# Fitting a helical minibinder to MraZ

This site on MraZ, a transcriptional regulator from Spirochaetota, poses a mixed chemical problem. Aromatic and aliphatic side chains, many of them on helices, lie among charged and polar ones. A binder has to cover the greasy surface while leaving the polar groups with either a partner or access to water.

The target sequence is: MINFFGEYRFSIDDKGRTALPASFRDILERENEDSEHWVITKGMEQSILLYPIKIWQQLLEYLSQKLSYKNEVDRTFLRYFIFPAKEVTIDKQGRFIIPKNLIEHGKIAKDVVFLGALNKIEIWSEDYWEGYISNSSDQLSQLISRLDDLNL

The starting binder, 68 residues long, is: SKMREAMIKQLKKRRLGAILYFEWLSDLLQMAKQNGDSDETINDIKSKMRATLQEIKGYNAQIKFLEQ

In silico complex, binder last:
């Protein structure tokens, strides 16, 4: 079972290159899974999402018969999450390049936070993340509200 | 048995896909509410989330039965 966890901080260089935390690769390697090929795409707000290639493929397989261009929500999912996705490869020094459009989406200047989020990794601007986490009580209230909306 | 293990593995893969979709729909719902999107759009997202959640619950039940 792949479960990413932990919080790690790195810098990006002028080309958008940064290190992938070794702990995340180690989790995949212990499960004899591909730790070199990942998919990066937009997350909500200013987040960036990073998936192991096989987890990404499982999502696509699940969706293959469910989405329709006739449905507005499905078009939004395709246009914002699926279509902008790019495969990235971890180099021999354990680094990869964040595409420029995703750096712009995340408003990343220099420092990034990597968060293990179970089946995926989240990447945030360090400045934005520090402000976001300082409002943790609001985040819990928002989560409770979403559960209430589903009548759970 | 190897057949039972293969069935469990396939169910777990399907469940993972559903969980990832549900997570994205949950984030989309939050953004749609913040942007003041129409009730029709918000209700469509909620409907998809409820259907996906029922699929996840179904997968969980099937896996639990096979693992006992």
């Amino acid at each position: 079972m792949i479960n990413f966890f932990g919080e790690y901080r790195f810098s990006i260089d002028d080309k958008g290159r940064t290190a992938l935390p070794a702990s995340f690769r180690d989790i995949l390697e212990r499960e004899n899974e591909d730790s070199e090929h990942w998919v990066i795409t937009k997350g909500m707000e200013q987040s960036i999402l990073l998936y192991p290639i096989k987890i990404w493929q499982q999502l696509l397989e699940y969706l293959s018969q469910k989405l329709s261009y006739k449905n507005e929500v499905d078009r939004t999912f395709l246009r914002y999450f699926i279509f902008p996705a790019k495969e990235v490869t971890i180099d021999k020094q354990g680094r990869f390049i964040i595409p420029k459009n995703l750096i712009e989406h995340g408003k990343i200047a220099k420092d990034v936070v990597f968060l293990g989020a179970l089946n995926k990794i989240e990447i945030w601007s360090e400045d934005y993340w520090e402000g976001y986490i300082s409002n943790s009580s609001d985040q819990l209230s928002q989560l409770i509200s979403r559960l209430d909306d589903l009548n759970l | 048995s190897k057949m039972r293990e293969a069935m469990i593995k396939q169910l777990k893969k399907r469940r993972l896909g559903a969980i990832l979709y549900f997570e994205w729909l949950s984030d989309l719902l939050q953004m749609a509410k913040q942007n003041g999107d129409s009730d029709e759009t918000i209700n469509d997202i909620k409907s998809k989330m409820r259907a996906t959640l029922q699929e996840i619950k179904g997968y969980n039940a099937q896996i639990k039965f096979l693992e006992q």

All structures and binding outcomes here are computed predictions, and none has been checked by experiment. Each step edits the best binder so far, called the reference.

## Helix 1 near the target's Ile55 and Tyr62

Step 1. Applied to this binder, R15W+A18W is predicted to be severely detrimental to binding. In the reference, binder Arg15 only grazes target Met1, while binder Ala18 rests against target Tyr62. The variant cannot be placed reliably on the target, so its contacts are unknown. A tryptophan may not fit where alanine's methyl group sits, but the paired edits cannot be judged separately. Both are dropped.

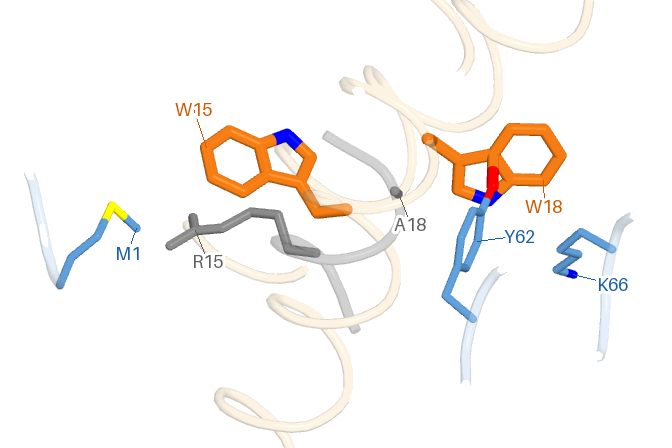
R15W+A18W is shown with target Met1, Tyr62 and Lys66, with old side chains in gray, new ones in orange and target residues in blue. In every panel, a dashed line is a polar contact in that particular model; the text follows the consensus of the predictions, so the two can differ.

Step 2. For the L16I variant, the predicted affinity holds steady. Binder Leu16 lies against target Ile55 and Asn119, whereas isoleucine, which branches closer to the backbone, only brushes target Ile55 and Gln58. New packing elsewhere, including binder Leu20 against target Tyr51, may compensate. The reference keeps leucine.

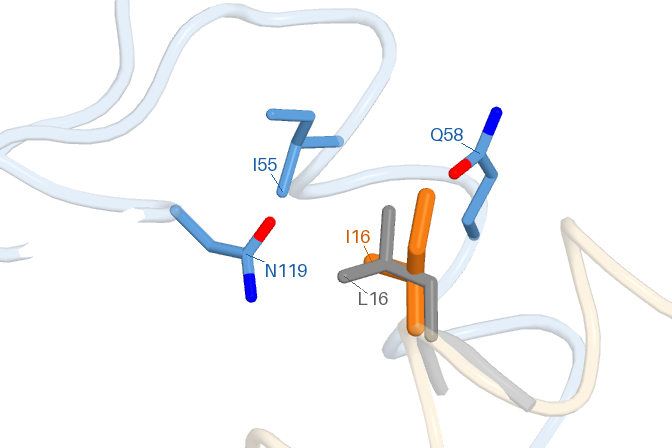
L16I is shown with target Ile55, Gln58 and Asn119.

Step 3. Against the reference, R15K ties on predicted affinity. Lysine preserves the positive charge but loses arginine's faint touch on target Met1, which suggests that this contact matters little. Binder Arg15 stays.

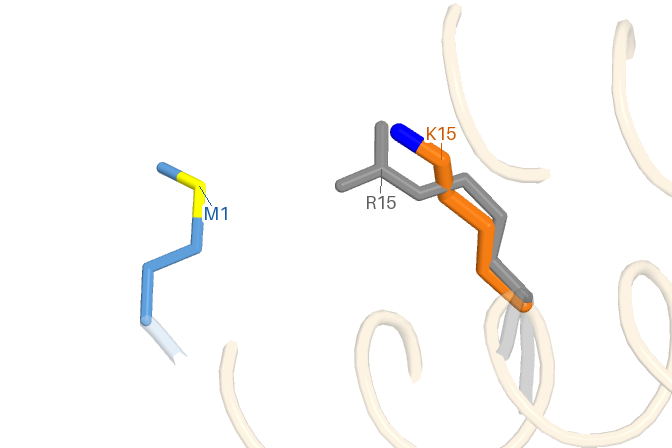
R15K is shown with target Met1.

## The patch around the target's Val73

Step 4. The I45R variant is compared with the reference, and its modelled binding is far worse. Binder Ile45, on helix 2, makes a nonpolar contact with target Val73. With arginine, no dependable bound arrangement emerges. A likely reason is that a long, charged side chain is costly to bury against a surface that offers it no hydrogen bonds. The edit is discarded.

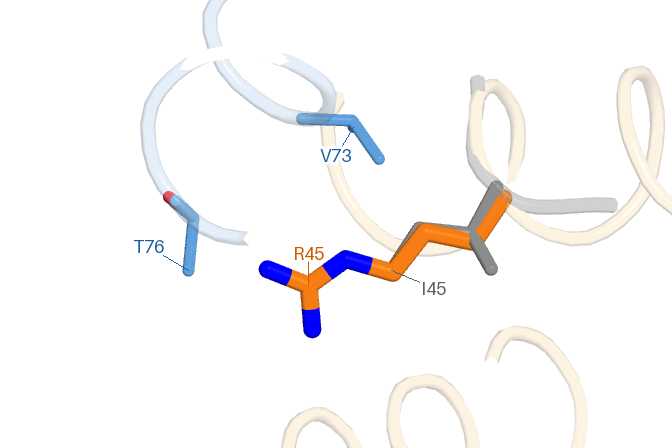
I45R is shown with target Val73 and Thr76.

Step 5. L28P+K48R is predicted to be detrimental to binding. On binder helix 1, Leu28 touches target Met44, while its proline replacement meets target Phe77. On helix 2, Lys48 hydrogen-bonds to target Asn71, leans on Val73 and forms a salt bridge with Asp74; arginine retains only the salt bridge. Binder Asp44 also lets go of target Asn71 and Val73, and binder Gln30 loses its hydrogen bond to target Arg146. Proline lacks a backbone NH and may distort the helix, though this pair does not isolate its effect. Neither edit is kept.

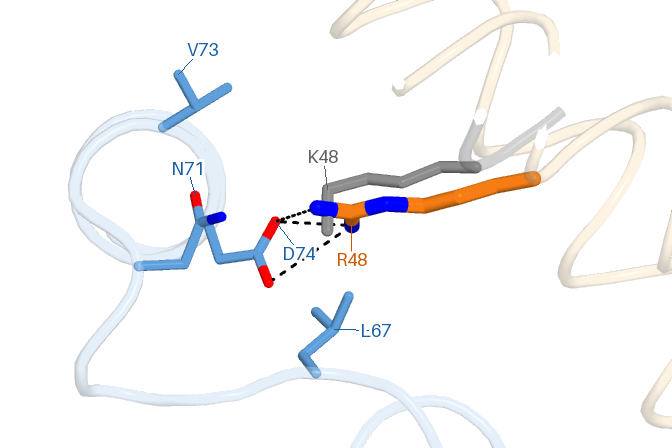
The K48R edit of this pair is shown with target Leu67, Asn71, Val73 and Asp74.

Step 6. For K48R alone, the predicted affinity declines. Here arginine reproduces lysine's interactions with target Asn71, Val73 and Asp74, and new contacts appear elsewhere, including a hydrogen bond from binder Tyr21 to target Asp74. The contacts do not explain the decline, a reminder that keeping a residue's charge and partners need not preserve its contribution. Binder Lys48 stays.

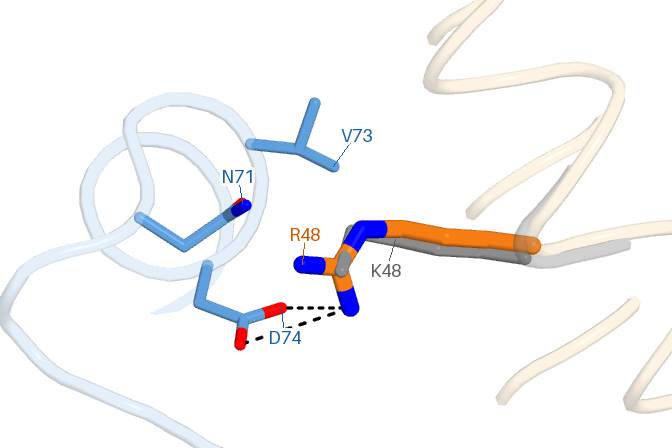
K48R is shown with target Asn71, Val73 and Asp74.

## Helix 2 along the target's Tyr62 and C-terminal end

Step 7. Against the reference, E55D wins on predicted affinity. Binder Glu55 hydrogen-bonds to target Tyr62 and pairs with the charge of target Lys66. Aspartate, one methylene shorter, gives up the salt bridge in this model but keeps the hydrogen bond and settles against the tyrosine. Binder Thr52 and Tyr59 also come to rest on target Tyr62, so the shorter side chain plausibly lets helix 2 fit more closely. E55D enters the reference.

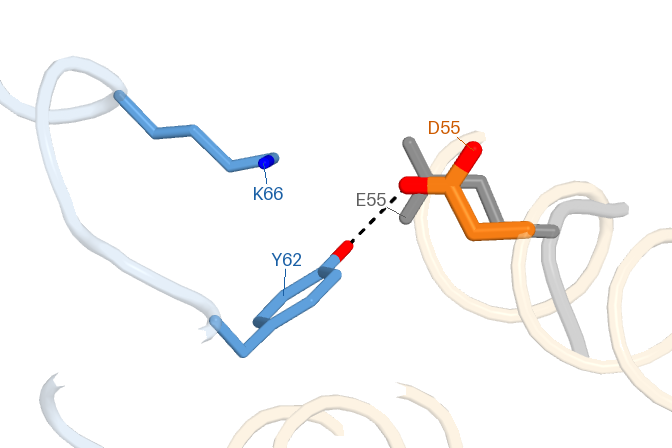
E55D is shown with target Tyr62 and Lys66.

Step 8. Weighed against the reference, R50E+Y59F has better computed binding. Binder Arg50 hydrogen-bonds to the backbone of target Asp149 and lies against Leu150, whereas glutamate finds no lasting partner. At binder position 59, phenylalanine sheds the hydroxyl and keeps the contact with target Tyr62. These contacts offer no clear reason for the gain, and neither edit can take the credit alone. Both are carried forward.

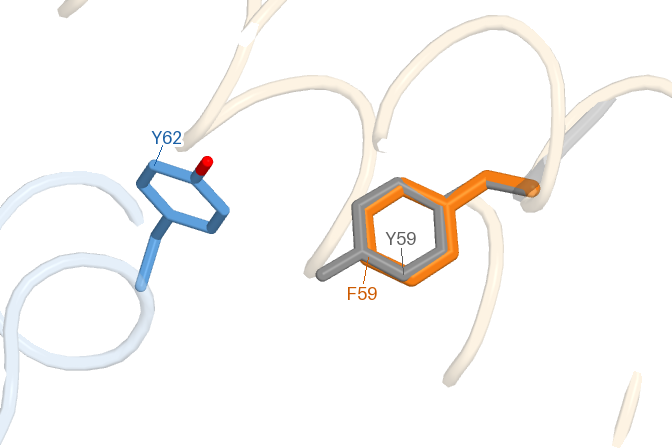
The Y59F edit of this pair is shown with target Tyr62.

## The nonpolar surface around the target's Met44, and positions beyond it

Step 9. Applied to this binder, L28V+K48V is predicted to weaken binding. Binder Val28 still touches target Met44, as leucine does. Binder Val48 keeps the contact with target Val73 but cannot make lysine's polar interactions with target Asn71 and Asp74. Binder Asp44 again disengages from this patch. Those losses plausibly outweigh the polar contacts gained elsewhere, although the smaller side chain at binder position 28 may also contribute. The pair is dropped.

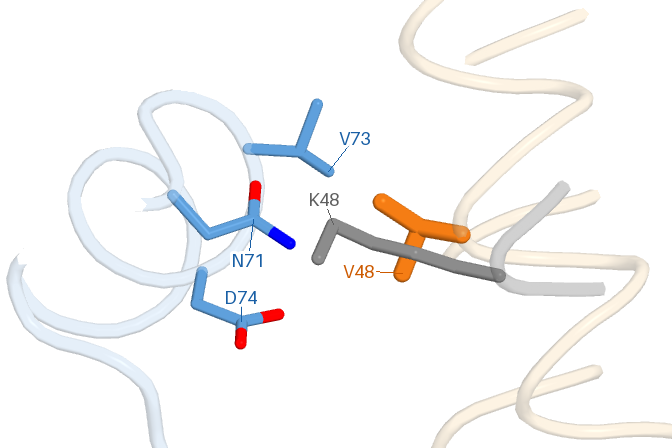
The K48V edit of this pair is shown with target Asn71, Val73 and Asp74.

Step 10. For the L28Y variant, the predicted affinity improves. Binder Leu28 reaches only target Met44, while tyrosine extends to target Val73 and Thr76 as well. The larger ring probably covers surface that leucine leaves open in this version of the binder. L28Y joins the reference.

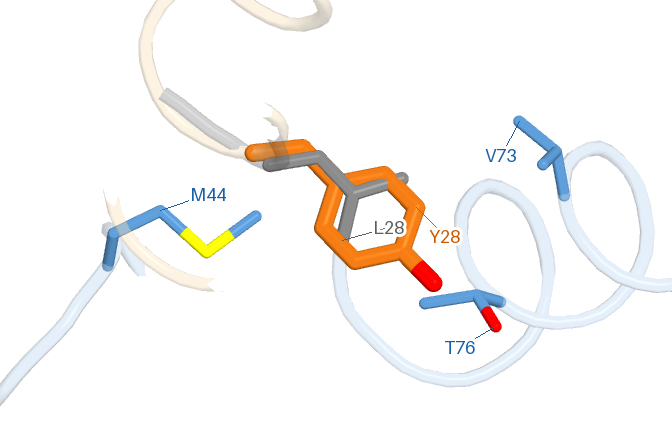
L28Y is shown with target Met44, Val73 and Thr76.

Step 11. N60S ties with the reference on modelled affinity. Neither asparagine nor serine at this helix 2 position holds a contact with the target, which fits the lack of effect. Binder Asn60 stays.

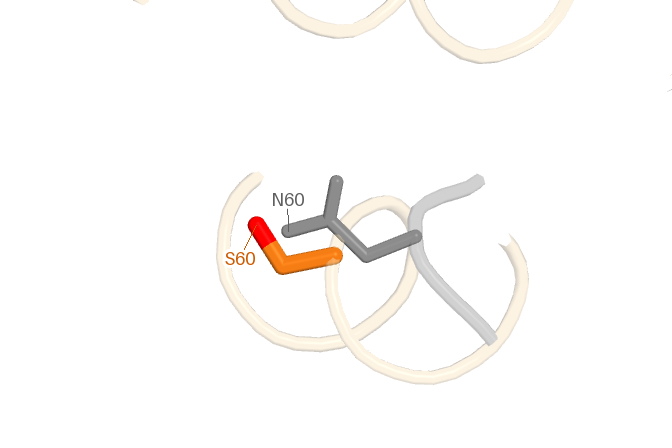
N60S is shown with no target residue close enough to be drawn.

Step 12. The W24L+Y28L variant is set against the reference, and its predicted binding is better. Before the edits, binder Trp24 contacts target Met44, Thr76, Phe77 and Phe81, and binder Tyr28, a helical turn away, covers target Met44, Val73 and Thr76. Afterward, both leucines nestle against target Phe77 and Phe81. Binder Met31 gains target Tyr80 and Phe81, and binder Gln30 reaches target Met44.

Removing the bulky rings may let this stretch of helix 1 seat more evenly. Tyrosine is predicted to beat leucine at binder position 28 when Trp24 is present, so the return to leucine is unlikely to explain the gain by itself. Leu24 with Tyr28 is untested. Both leucines are carried forward.

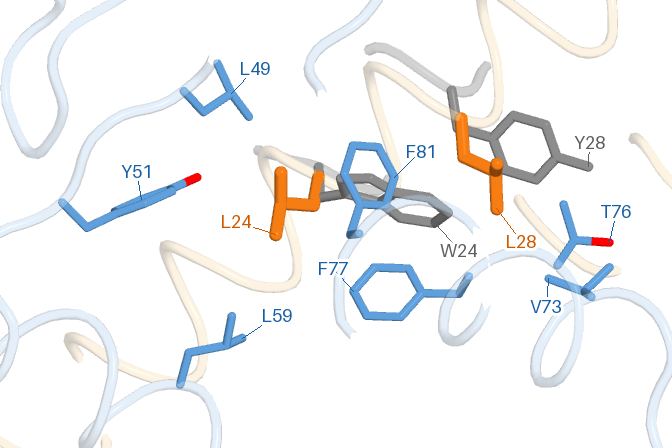
W24L+Y28L is shown with target residues including Val73, Thr76, Phe77 and Phe81.

## Polar side chains along helix 1

Step 13. E23Q is predicted to be neutral for binding. Binder Glu23 hydrogen-bonds to target Asn119 and forms a salt bridge with target Lys120, while uncharged glutamine merely skims both. The ion pair may be worth little once the cost of shedding water is paid, or a new contact between binder Phe22 and target Leu150 may offset its loss. The reference keeps glutamate.

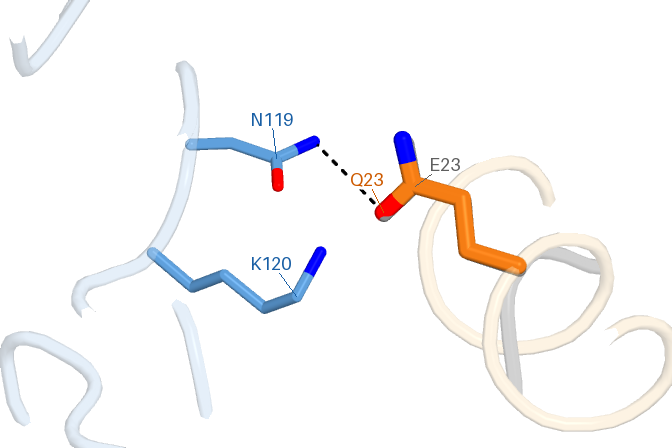
E23Q is shown with target Asn119 and Lys120.

Step 14. For Q34R, the computed affinity stays about level. Binder Gln34 hardly reaches target Glu45, whereas arginine lies against it and forms a salt bridge. Meanwhile, binder Thr41 loses its hydrogen bond to target Glu72, so the changes may cancel. The edit is not kept.

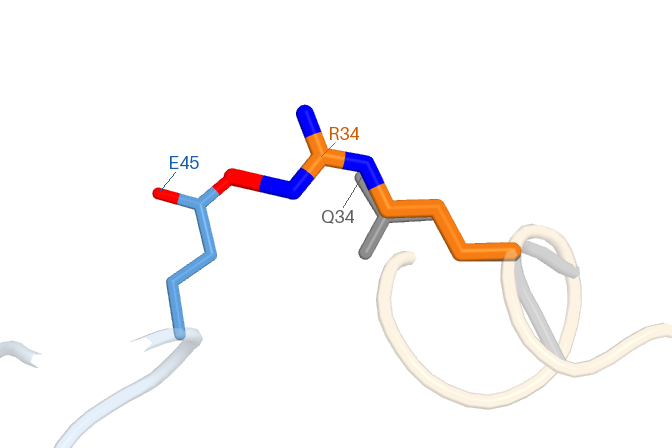
Q34R is shown with target Glu45.

## The N-terminal part of helix 1 and the target's Leu59

Step 15. Against the reference, L16T+L20V wins on predicted affinity. Binder Thr16 keeps leucine's contacts with target Ile55 and Gln58. Binder Leu20 touches target Ile55, Leu59 and Asn119, while valine sits against target Tyr51 and Leu59. Both replacements are smaller and branch near the backbone, which may suit a close approach to the target's helix. Their separate contributions are unknown, and both enter the reference.

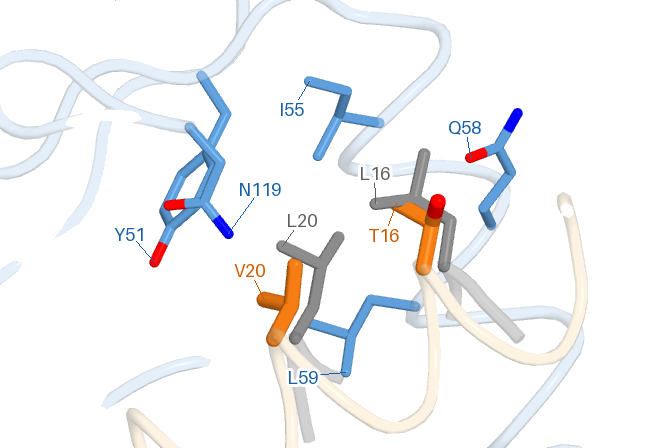
L16T+L20V is shown with target Tyr51, Ile55, Gln58, Leu59 and Asn119.

Step 16. Compared with the reference, M3E has about equivalent predicted binding. Near the binder's N terminus, neither methionine nor glutamate engages the target consistently, so the added charge probably has little to act on. Binder Met3 stays.

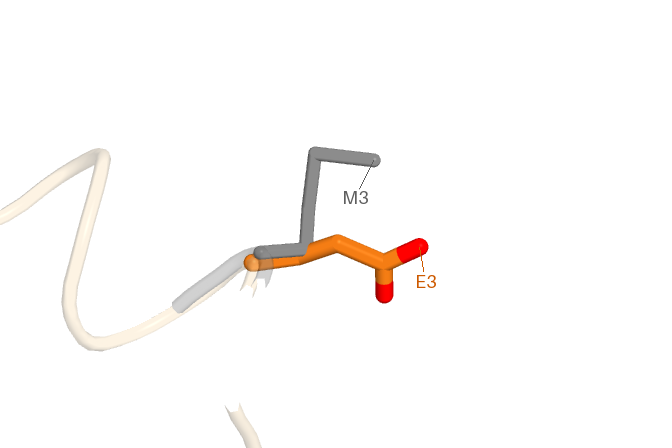
M3E is shown with no target residue near enough to appear.

Step 17. Applied to this binder, Y21F is predicted to be neutral. Binder Tyr21 sits among target Tyr62, Leu63 and Phe77. Phenylalanine keeps those neighbors and adds target Leu59 and Leu67, without a clear benefit. The shared ring appears to matter more than the hydroxyl, and the reference keeps tyrosine.

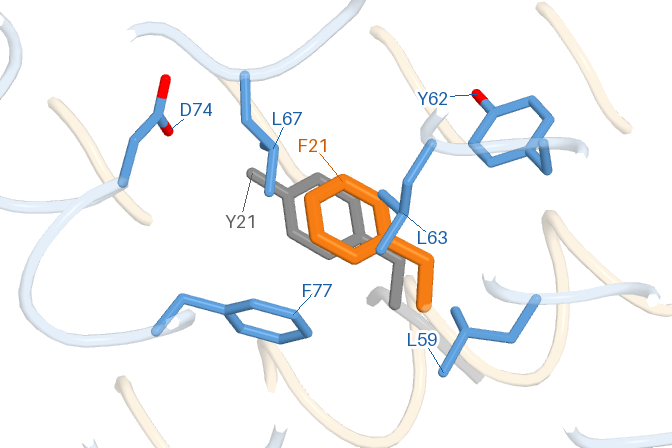
Y21F is shown with target Leu59, Tyr62, Leu63, Leu67, Asp74 and Phe77.

## The whole interface

The best design overall is the one from step 15, which carries L16T+L20V+W24L+R50E+E55D+Y59F. Its predicted binding is far better than that of the starting binder, and its interface is modelled with confidence.

Its sequence is: SKMREAMIKQLKKRRTGAIVYFELLSDLLQMAKQNGDSDETINDIKSKMEATLQDIKGFNAQIKFLEQ

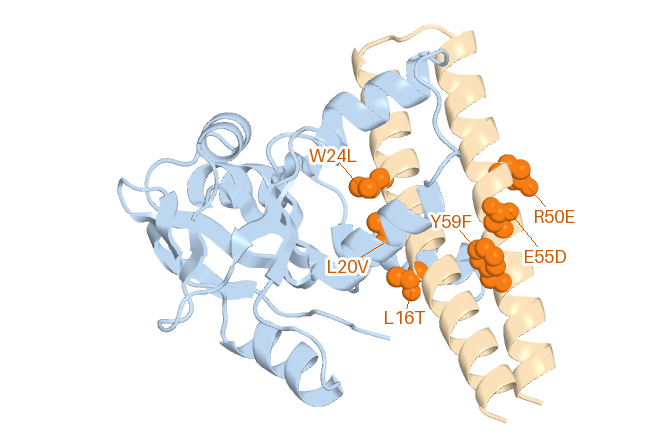
The final complex is shown with the target in pale blue, the binder in pale orange and the side chains that differ from the start as orange spheres.

On binder helix 1, the predictions favor a nonpolar face of moderate bulk. Binder Leu24, Leu28 and Met31 together cover target Met44, Phe77, Tyr80 and Phe81. The compact binder pair Thr16 and Val20 fits along target Tyr51, Ile55, Gln58 and Leu59, and either tyrosine or phenylalanine serves at binder position 21.

On helix 2, they favor nonpolar Ile45 against target Val73, with binder Lys48 reaching target Asp74 and binder Asp44 hydrogen-bonding to target Asn71. Target Tyr62 is best served by the short acid Asp55 of the binder, flanked by Thr52 and an aromatic ring at position 59. In the final model, that aspartate also pairs with target Lys66. Binder Glu50 and Phe59 are favored as a pair.

The predictions are largely indifferent to the single edits tried at binder positions 3, 15, 23, 34 and 60, even those that add or remove a salt bridge. They argue against arginine at binder position 48 and against the L28P+K48R and L28V+K48V pairs, and most strongly against arginine at position 45 or paired tryptophans at positions 15 and 18.